# Editing a nanobody against the Treponema protein rep

A lone tryptophan marks this site on protein rep from Treponema. It sits in a loop leading into a helix whose face runs from acidic to hydrophobic, with a second loop alongside.

Target sequence: MYFSKKRIKALSEIIQNSGTTSIKSTFDIGWCDVLELKDTVDILFHAWSIFWKKQYYSRHLAFKGILRRLRITYDTKKECCKPYISLLVLLPTGDTDIRNIEHRLYIAWIKALGQHTDAAVSVAVIEKEAMEETVRVFCTADTIKHSERNDEPTRVGRAIEECIKAAKGRHRFVAVGGLFKNI

Starting nanobody: QVQLQESGGGLVQAGGSLRLSCAASGRTSSLAWMGWFRQAPGKEREFVAAVWIPGGLTYYADSVKGRFTISRDNAKNTVFLQMNSLKPEDTAVYYCAGRRAASLARRPERYDYWGKGTQVTVSS

Computed backbone of the complex, before any changes:
Amino acid sequence: MYFSKKRIKALSEIIQNSGTTSIKSTFDIGWCDVLELKDTVDILFHAWSIFWKKQYYSRHLAFKGILRRLRITYDTKKECCKPYISLLVLLPTGDTDIRNIEHRLYIAWIKALGQHTDAAVSVAVIEKEAMEETVRVFCTADTIKHSERNDEPTRVGRAIEECIKAAKGRHRFVAVGGLFKNI
Amino acid sequence: QVQLQESGGGLVQAGGSLRLSCAASGRTSSLAWMGWFRQAPGKEREFVAAVWIPGGLTYYADSVKGRFTISRDNAKNTVFLQMNSLKPEDTAVYYCAGRRAASLARRPERYDYWGKGTQVTVSS
């Protein structure tokens, strides 16, 4: 589900020409055992649905554009993994208080998850100088992080691949909204 | 701090039903999961069922799917396990468990709070 080079360039141009701040953000639910990954991904997307519905109706943030991806980080030695939602976001004109945005997103996220401490939200501004490279990396990165060391499948890598295959029919791993839909 | 108290165990004939209850008290808003484990004599404690408290999603061990139903009453901070079509191999001490992390876990060491257990005995 990778974007074409043409679509990546168009996306970068929309962001660069917007005149507003662009951010990367992540939303996680902490680490899980590899064998629980499939069901944990279901929880992650369910929590995202609760979170997004509240943001949409409450109008706390009015994102001009959003690109959402599922990513999975894993630790082969500990046999655990961390599924998370990764975003590219185009903010409304004039909203530059990134620390406040991060805090509000965090509060909404932990409410969607049931008020526990293992979850995190991060927000980083995308610098103008790194805009095209950041967008390209975001769009072309594999769903699985830290699996590129070699081609030999491991028990952990095989379990993650099976989770991904099962989850693709149930969830959209890539979703696009707002101005980014015009590509 | 969360305290968990099971009730509803007992003796039942094979094919019968029982309903277990687990009342949670204390800082119950810290729980993301509540669930049930069981331990038969000479065996390790094993996962039976869990419910994700915020969204109500439920998960079951393969050995109990279709026979057991986990449910909750959020107003009373209580979780239930309806056990139907009971078999002698369901005989065990049943433990209520609570987990703070949002990710699903089926291993007992991933759960933070435990009840004292209630005995379920299924006779032939």

Every structure and binding effect described here was predicted by computation rather than measured. Numbering is sequential along each chain and follows no antibody scheme. Each variant was compared with the parent sequence, the best design up to that point.

1. The R99W variant was predicted to bind less tightly than the parent sequence and was dropped. Arg99, in CDR3, only grazed the target's Trp31, yet with tryptophan there no reliable pose emerged. So slight a contact does not explain the loss.

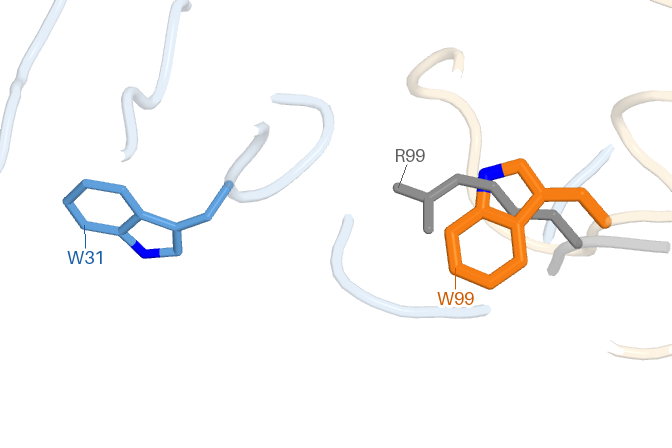
R99W beside target Trp31, with the old side chain gray, the new one orange and the target blue. These views use one predicted model apiece and draw its polar contacts as dashes; only those that persist from model to model count as bonds in the text.

2. With S30T/A101S/L104F, the target was expected to be held more tightly, and all three edits were kept. In CDR3, Ser101 gained a hydrogen bond to target Asp118. Phe104 retained leucine's packing against target Asp39, added Glu36 and made a backbone hydrogen bond to Thr40. Thr30 in CDR1 stayed peripheral, and the binder's Trp52 lost its packing against target Leu113. No single edit can be credited.

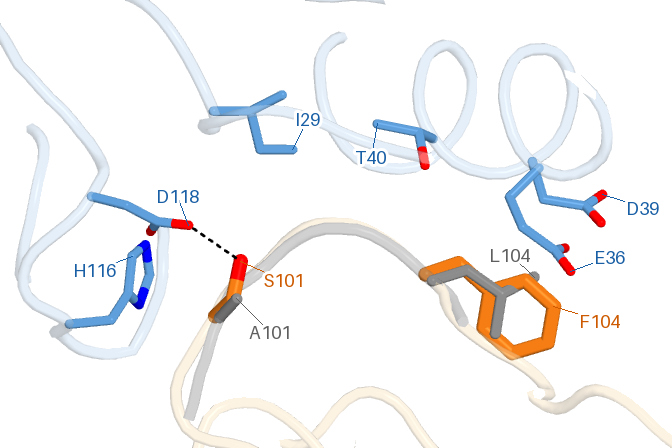
L104F and A101S with target Glu36, Asp39, Thr40 and Asp118.

3. G55K outperformed the parent sequence in predicted binding and was carried forward. Gly55 in CDR2 had hardly reached the target's Ile50, whereas lysine lay against it. Its long aliphatic stem probably covered this hydrophobic end of the helix, outweighing a lost contact between binder Pro54 and target Leu113.

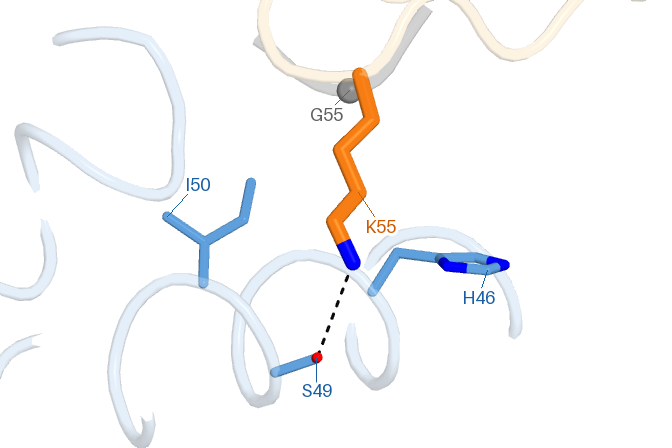
G55K with target His46, Ser49 and Ile50.

4. For W33I, binding was expected to rise, and the edit joined the parent sequence. Trp33 in CDR1 had rested on the target's Ile43, which isoleucine only brushed. The binder's Phe104 now packed against Ile43 in place of Glu36, and Arg106 gained a backbone hydrogen bond to target Glu36, though Ser101 lost its bond to Asp118. The smaller side chain may have given Phe104 room to settle.

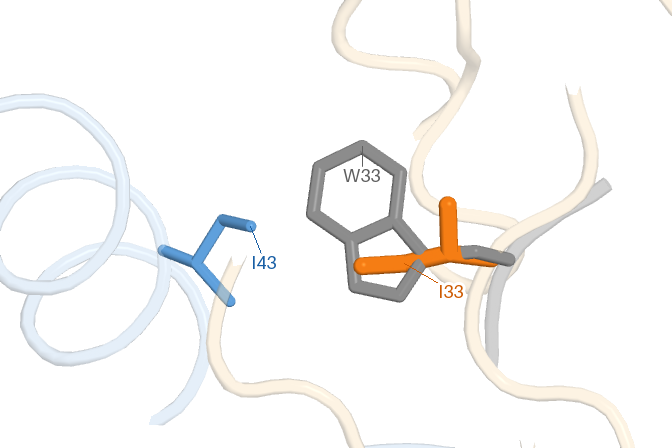
W33I beside target Ile43.

5. P54K/F104T/R106H was very harmful to predicted binding and was discarded. Pro54 in CDR2 had lain against target Gly114, Phe104 had covered Asp39 and Ile43, and Arg106 had formed salt bridges with Glu36 and Asp39. The variant could not be placed with confidence. Removing both an aromatic ring and a well-placed charge is a plausible cause, but the edits cannot be separated.

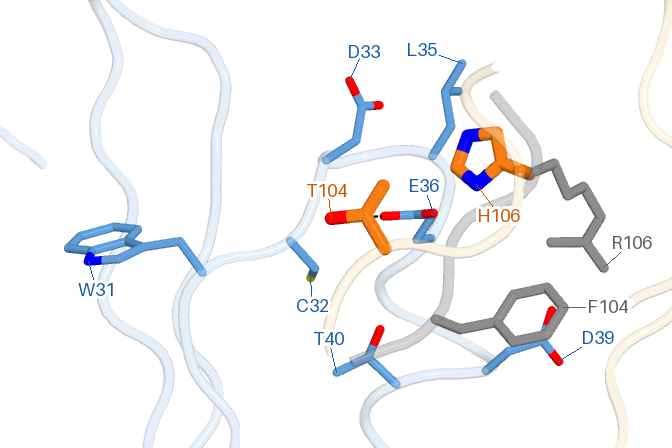
F104T and R106H with target Asp33, Glu36, Asp39 and Thr40.

6. The S103A complex was modelled as far weaker than that of the parent sequence, so serine stayed. In CDR3, the Ser103 hydroxyl had hydrogen-bonded to the backbone of target Trp31. Alanine made a backbone bond to target His116 instead, while its neighbour Ala102 lost target Ile29 and Phe104 lost Thr40 and Ile43. The hydroxyl seems to have held this loop in register.

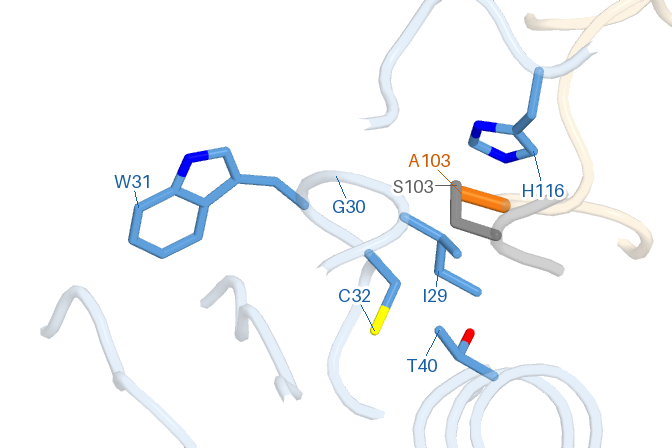
S103A with target Ile29, Trp31, Thr40 and His116.

7. With T30I, the target was predicted to be held about equally tightly, and threonine was retained. Thr30 skimmed the target's His116, and isoleucine similarly skimmed Gly114 and Gln115. This CDR1 position was probably too near the rim for polarity to matter.

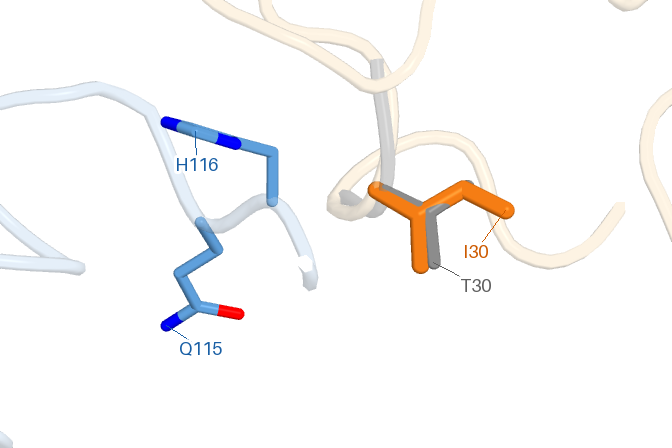
T30I near target Gln115 and His116.

8. Y59K greatly underperformed the parent sequence in computed binding and was set aside. Tyr59 in CDR2 had packed against target Asp39 and Ile43 and hydrogen-bonded to Asp42. Lysine formed salt bridges with Glu36 and Asp39, but the binder's Ser103 and Phe104 lost their hydrogen bonds. Complementary charge apparently could not replace a ring and hydroxyl suited to this half-acidic, half-hydrophobic patch.

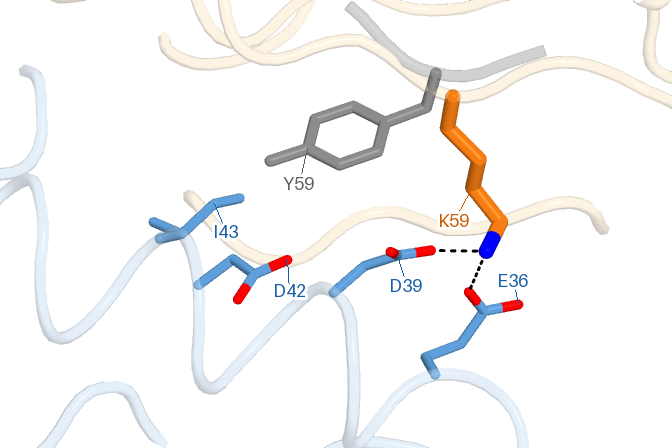
Y59K with target Glu36, Asp39, Asp42 and Ile43.

9. For S103G, binding was expected to fall steeply, and the parent sequence stood. Glycine lost the bond to target Trp31 and made only glancing contact with Ile29 and Thr40. The binder's Tyr59 also left target Ile43, and Arg106 lost its salt bridge to Asp39. Together with the alanine result, this pointed to the serine hydroxyl as the important feature.

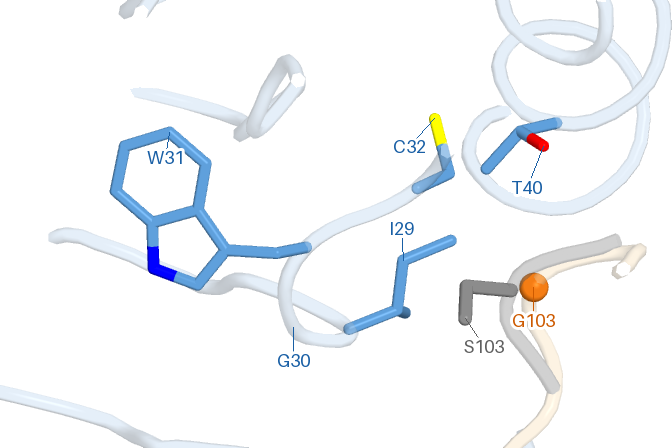
S103G with target Ile29, Trp31 and Thr40.

10. P54F/A102L/R106Y did great harm to modelled binding and was not kept. The pose shifted, with Phe54 meeting target Gln115 where proline had met Gly114. In CDR3, Leu102 exchanged alanine's contacts with target Ile29, Leu113 and Gln115 for His116 and Thr117. Tyr106 lay against target Leu35 without arginine's salt bridges, and the binder's Trp52 moved from His46 and Ala47 onto the acidic Glu36 and Asp39. That is probably a poorer setting for an indole, though no one edit can be blamed.

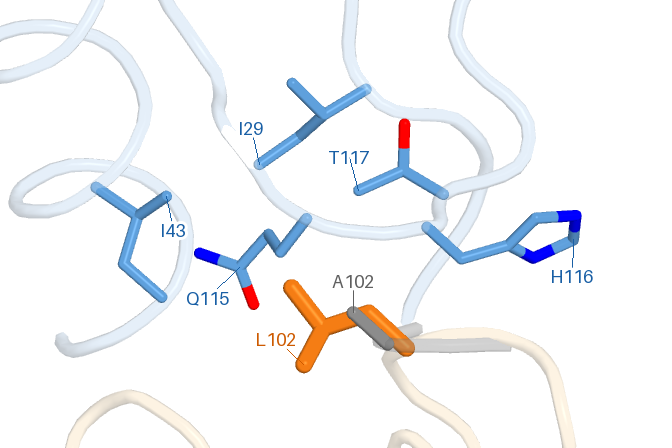
A102L with target Ile29, Gln115, His116 and Thr117, the old binder laid onto the new pose.

11. The K55G/A102V/A105S variant was predicted to bind far less tightly than the parent sequence and was dropped. Gly55 gave up lysine's packing against target His46 and Ile50. Val102 kept target Ile29 and Leu113 and added Thr117, but lost the backbone bond to Gln115, while Ser105 in CDR3 remained marginal. The binder's Phe104 also lost its bond to Thr40. Undoing G55K likely contributed, although the other edits may share the cost.

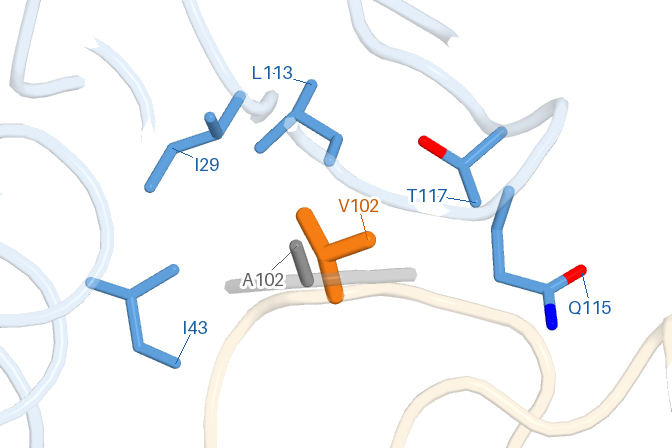
A102V with target Ile29, Leu113, Gln115 and Thr117.

12. With F104D, the target was expected to be held much more weakly, so phenylalanine stayed. Its ring had covered target Asp39 and Ile43, and the aspartate variant gave no trustworthy pose. A short carboxylate would presumably both forfeit that packing and be repelled by the acidic helix.

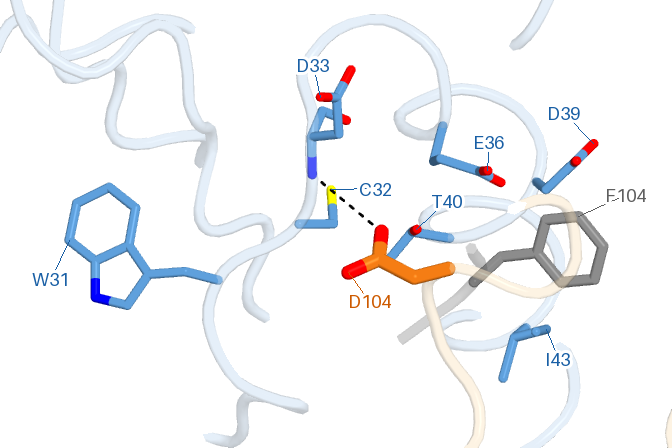
F104D with target Glu36, Asp39, Thr40 and Ile43.

13. F104R fell far short of the parent sequence in predicted binding and was discarded. Arginine left target Asp39 and Ile43 for Trp31 and Cys32, forming a salt bridge with Asp33. Meanwhile the binder's Ala102 came off Ile29 and Leu113, and Arg106 lost its salt bridge to Glu36. Since both charges fared badly, position 104 appeared to need hydrophobic bulk despite its acidic surroundings.

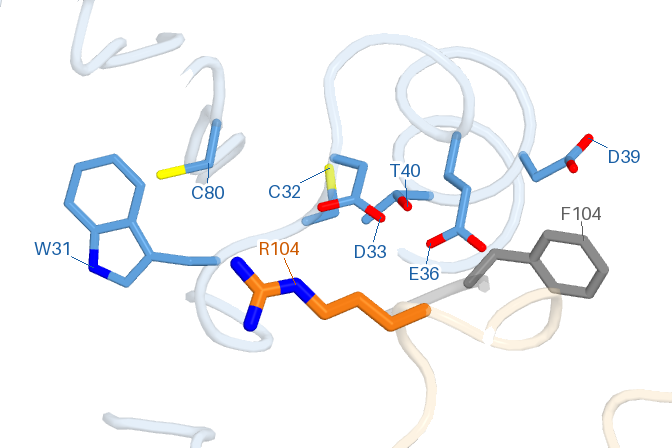
F104R with target Trp31, Cys32, Asp33, Glu36 and Asp39.

14. For Y59R/A102Y/S103V, binding was expected to drop sharply, and none of the edits was kept. No dependable pose was found. The variant removed the binder's Tyr59 ring and Ser103 hydroxyl, and put a large side chain where Ala102 had fitted against target Ile29 and Leu113. Any of these could have contributed.

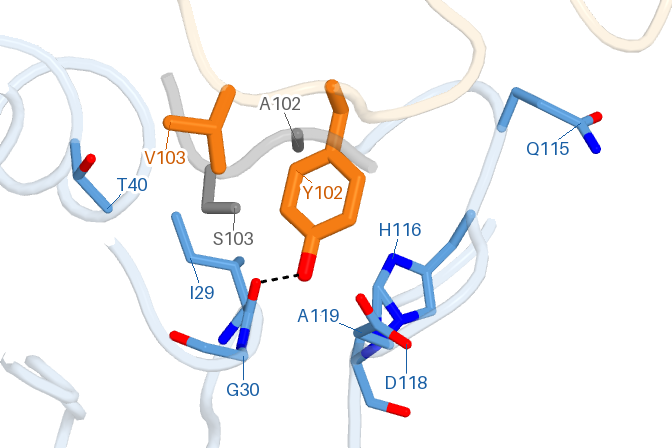
A102Y and S103V with target Ile29, Thr40, Gln115 and His116.

15. I33V was highly detrimental to computed binding, and isoleucine remained. Its light touch on target Ile43 gave way to no stable contact from valine. The binder's Tyr59 also left Ile43, and Arg106 lost its salt bridges to Glu36 and Asp39. The direct contact hardly explains so large an effect. Isoleucine may have been the size that best supported its neighbours, with tryptophan too large and valine too small.

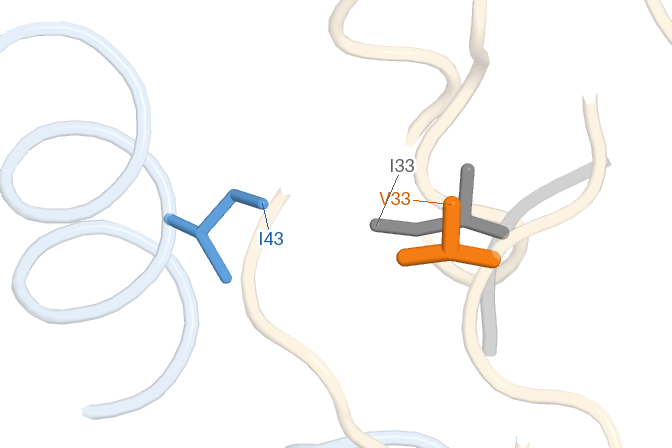
I33V beside target Ile43.

The best design was variant 4, carrying S30T/W33I/G55K/A101S/L104F. It was predicted to bind far better than the starting nanobody, with a confidently modelled interface.

Final sequence: QVQLQESGGGLVQAGGSLRLSCAASGRTSTLAIMGWFRQAPGKEREFVAAVWIPKGLTYYADSVKGRFTISRDNAKNTVFLQMNSLKPEDTAVYYCAGRRSASFARRPERYDYWGKGTQVTVSS

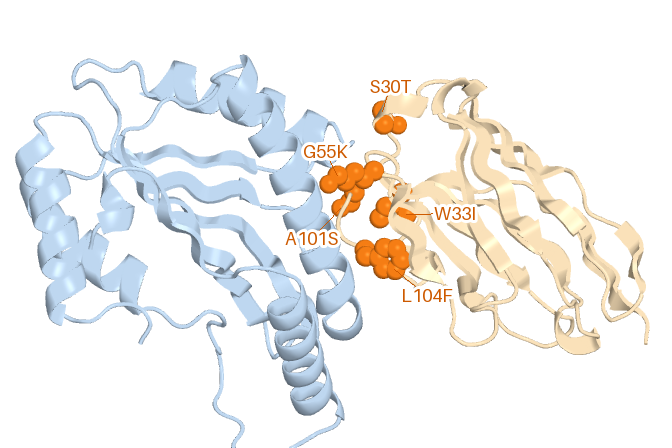
The whole final complex, with the target pale blue, the binder pale orange and the side chains that differ from the start as orange spheres.

The predictions favor a binder that covers the target helix with aromatic side chains: Trp52 over Ile43, His46, Ala47 and Ile50, and Tyr59 and Phe104 over Asp39 and Ile43, with the tyrosine also bonding to Asp42. The binder's Lys55 extends that cover at His46 and Ile50, and isoleucine is preferred at binder position 33. In CDR3, they favor a serine at 103 to bond with the backbone of target Trp31. Arg106 pairs with the target's Glu36 and Asp39, and the small Ala102 fits against Ile29 and Leu113, though both were edited only in combination. Arg107 and Arg110 pair with target Asp33 and were never varied.

The changes to avoid are trading the rings at binder positions 59 or 104 for charges, removing the hydroxyl at 103, and shortening Ile33 to valine. On this acidic site, new salt bridges did not improve predicted binding when they came at the cost of existing packing and hydrogen bonds.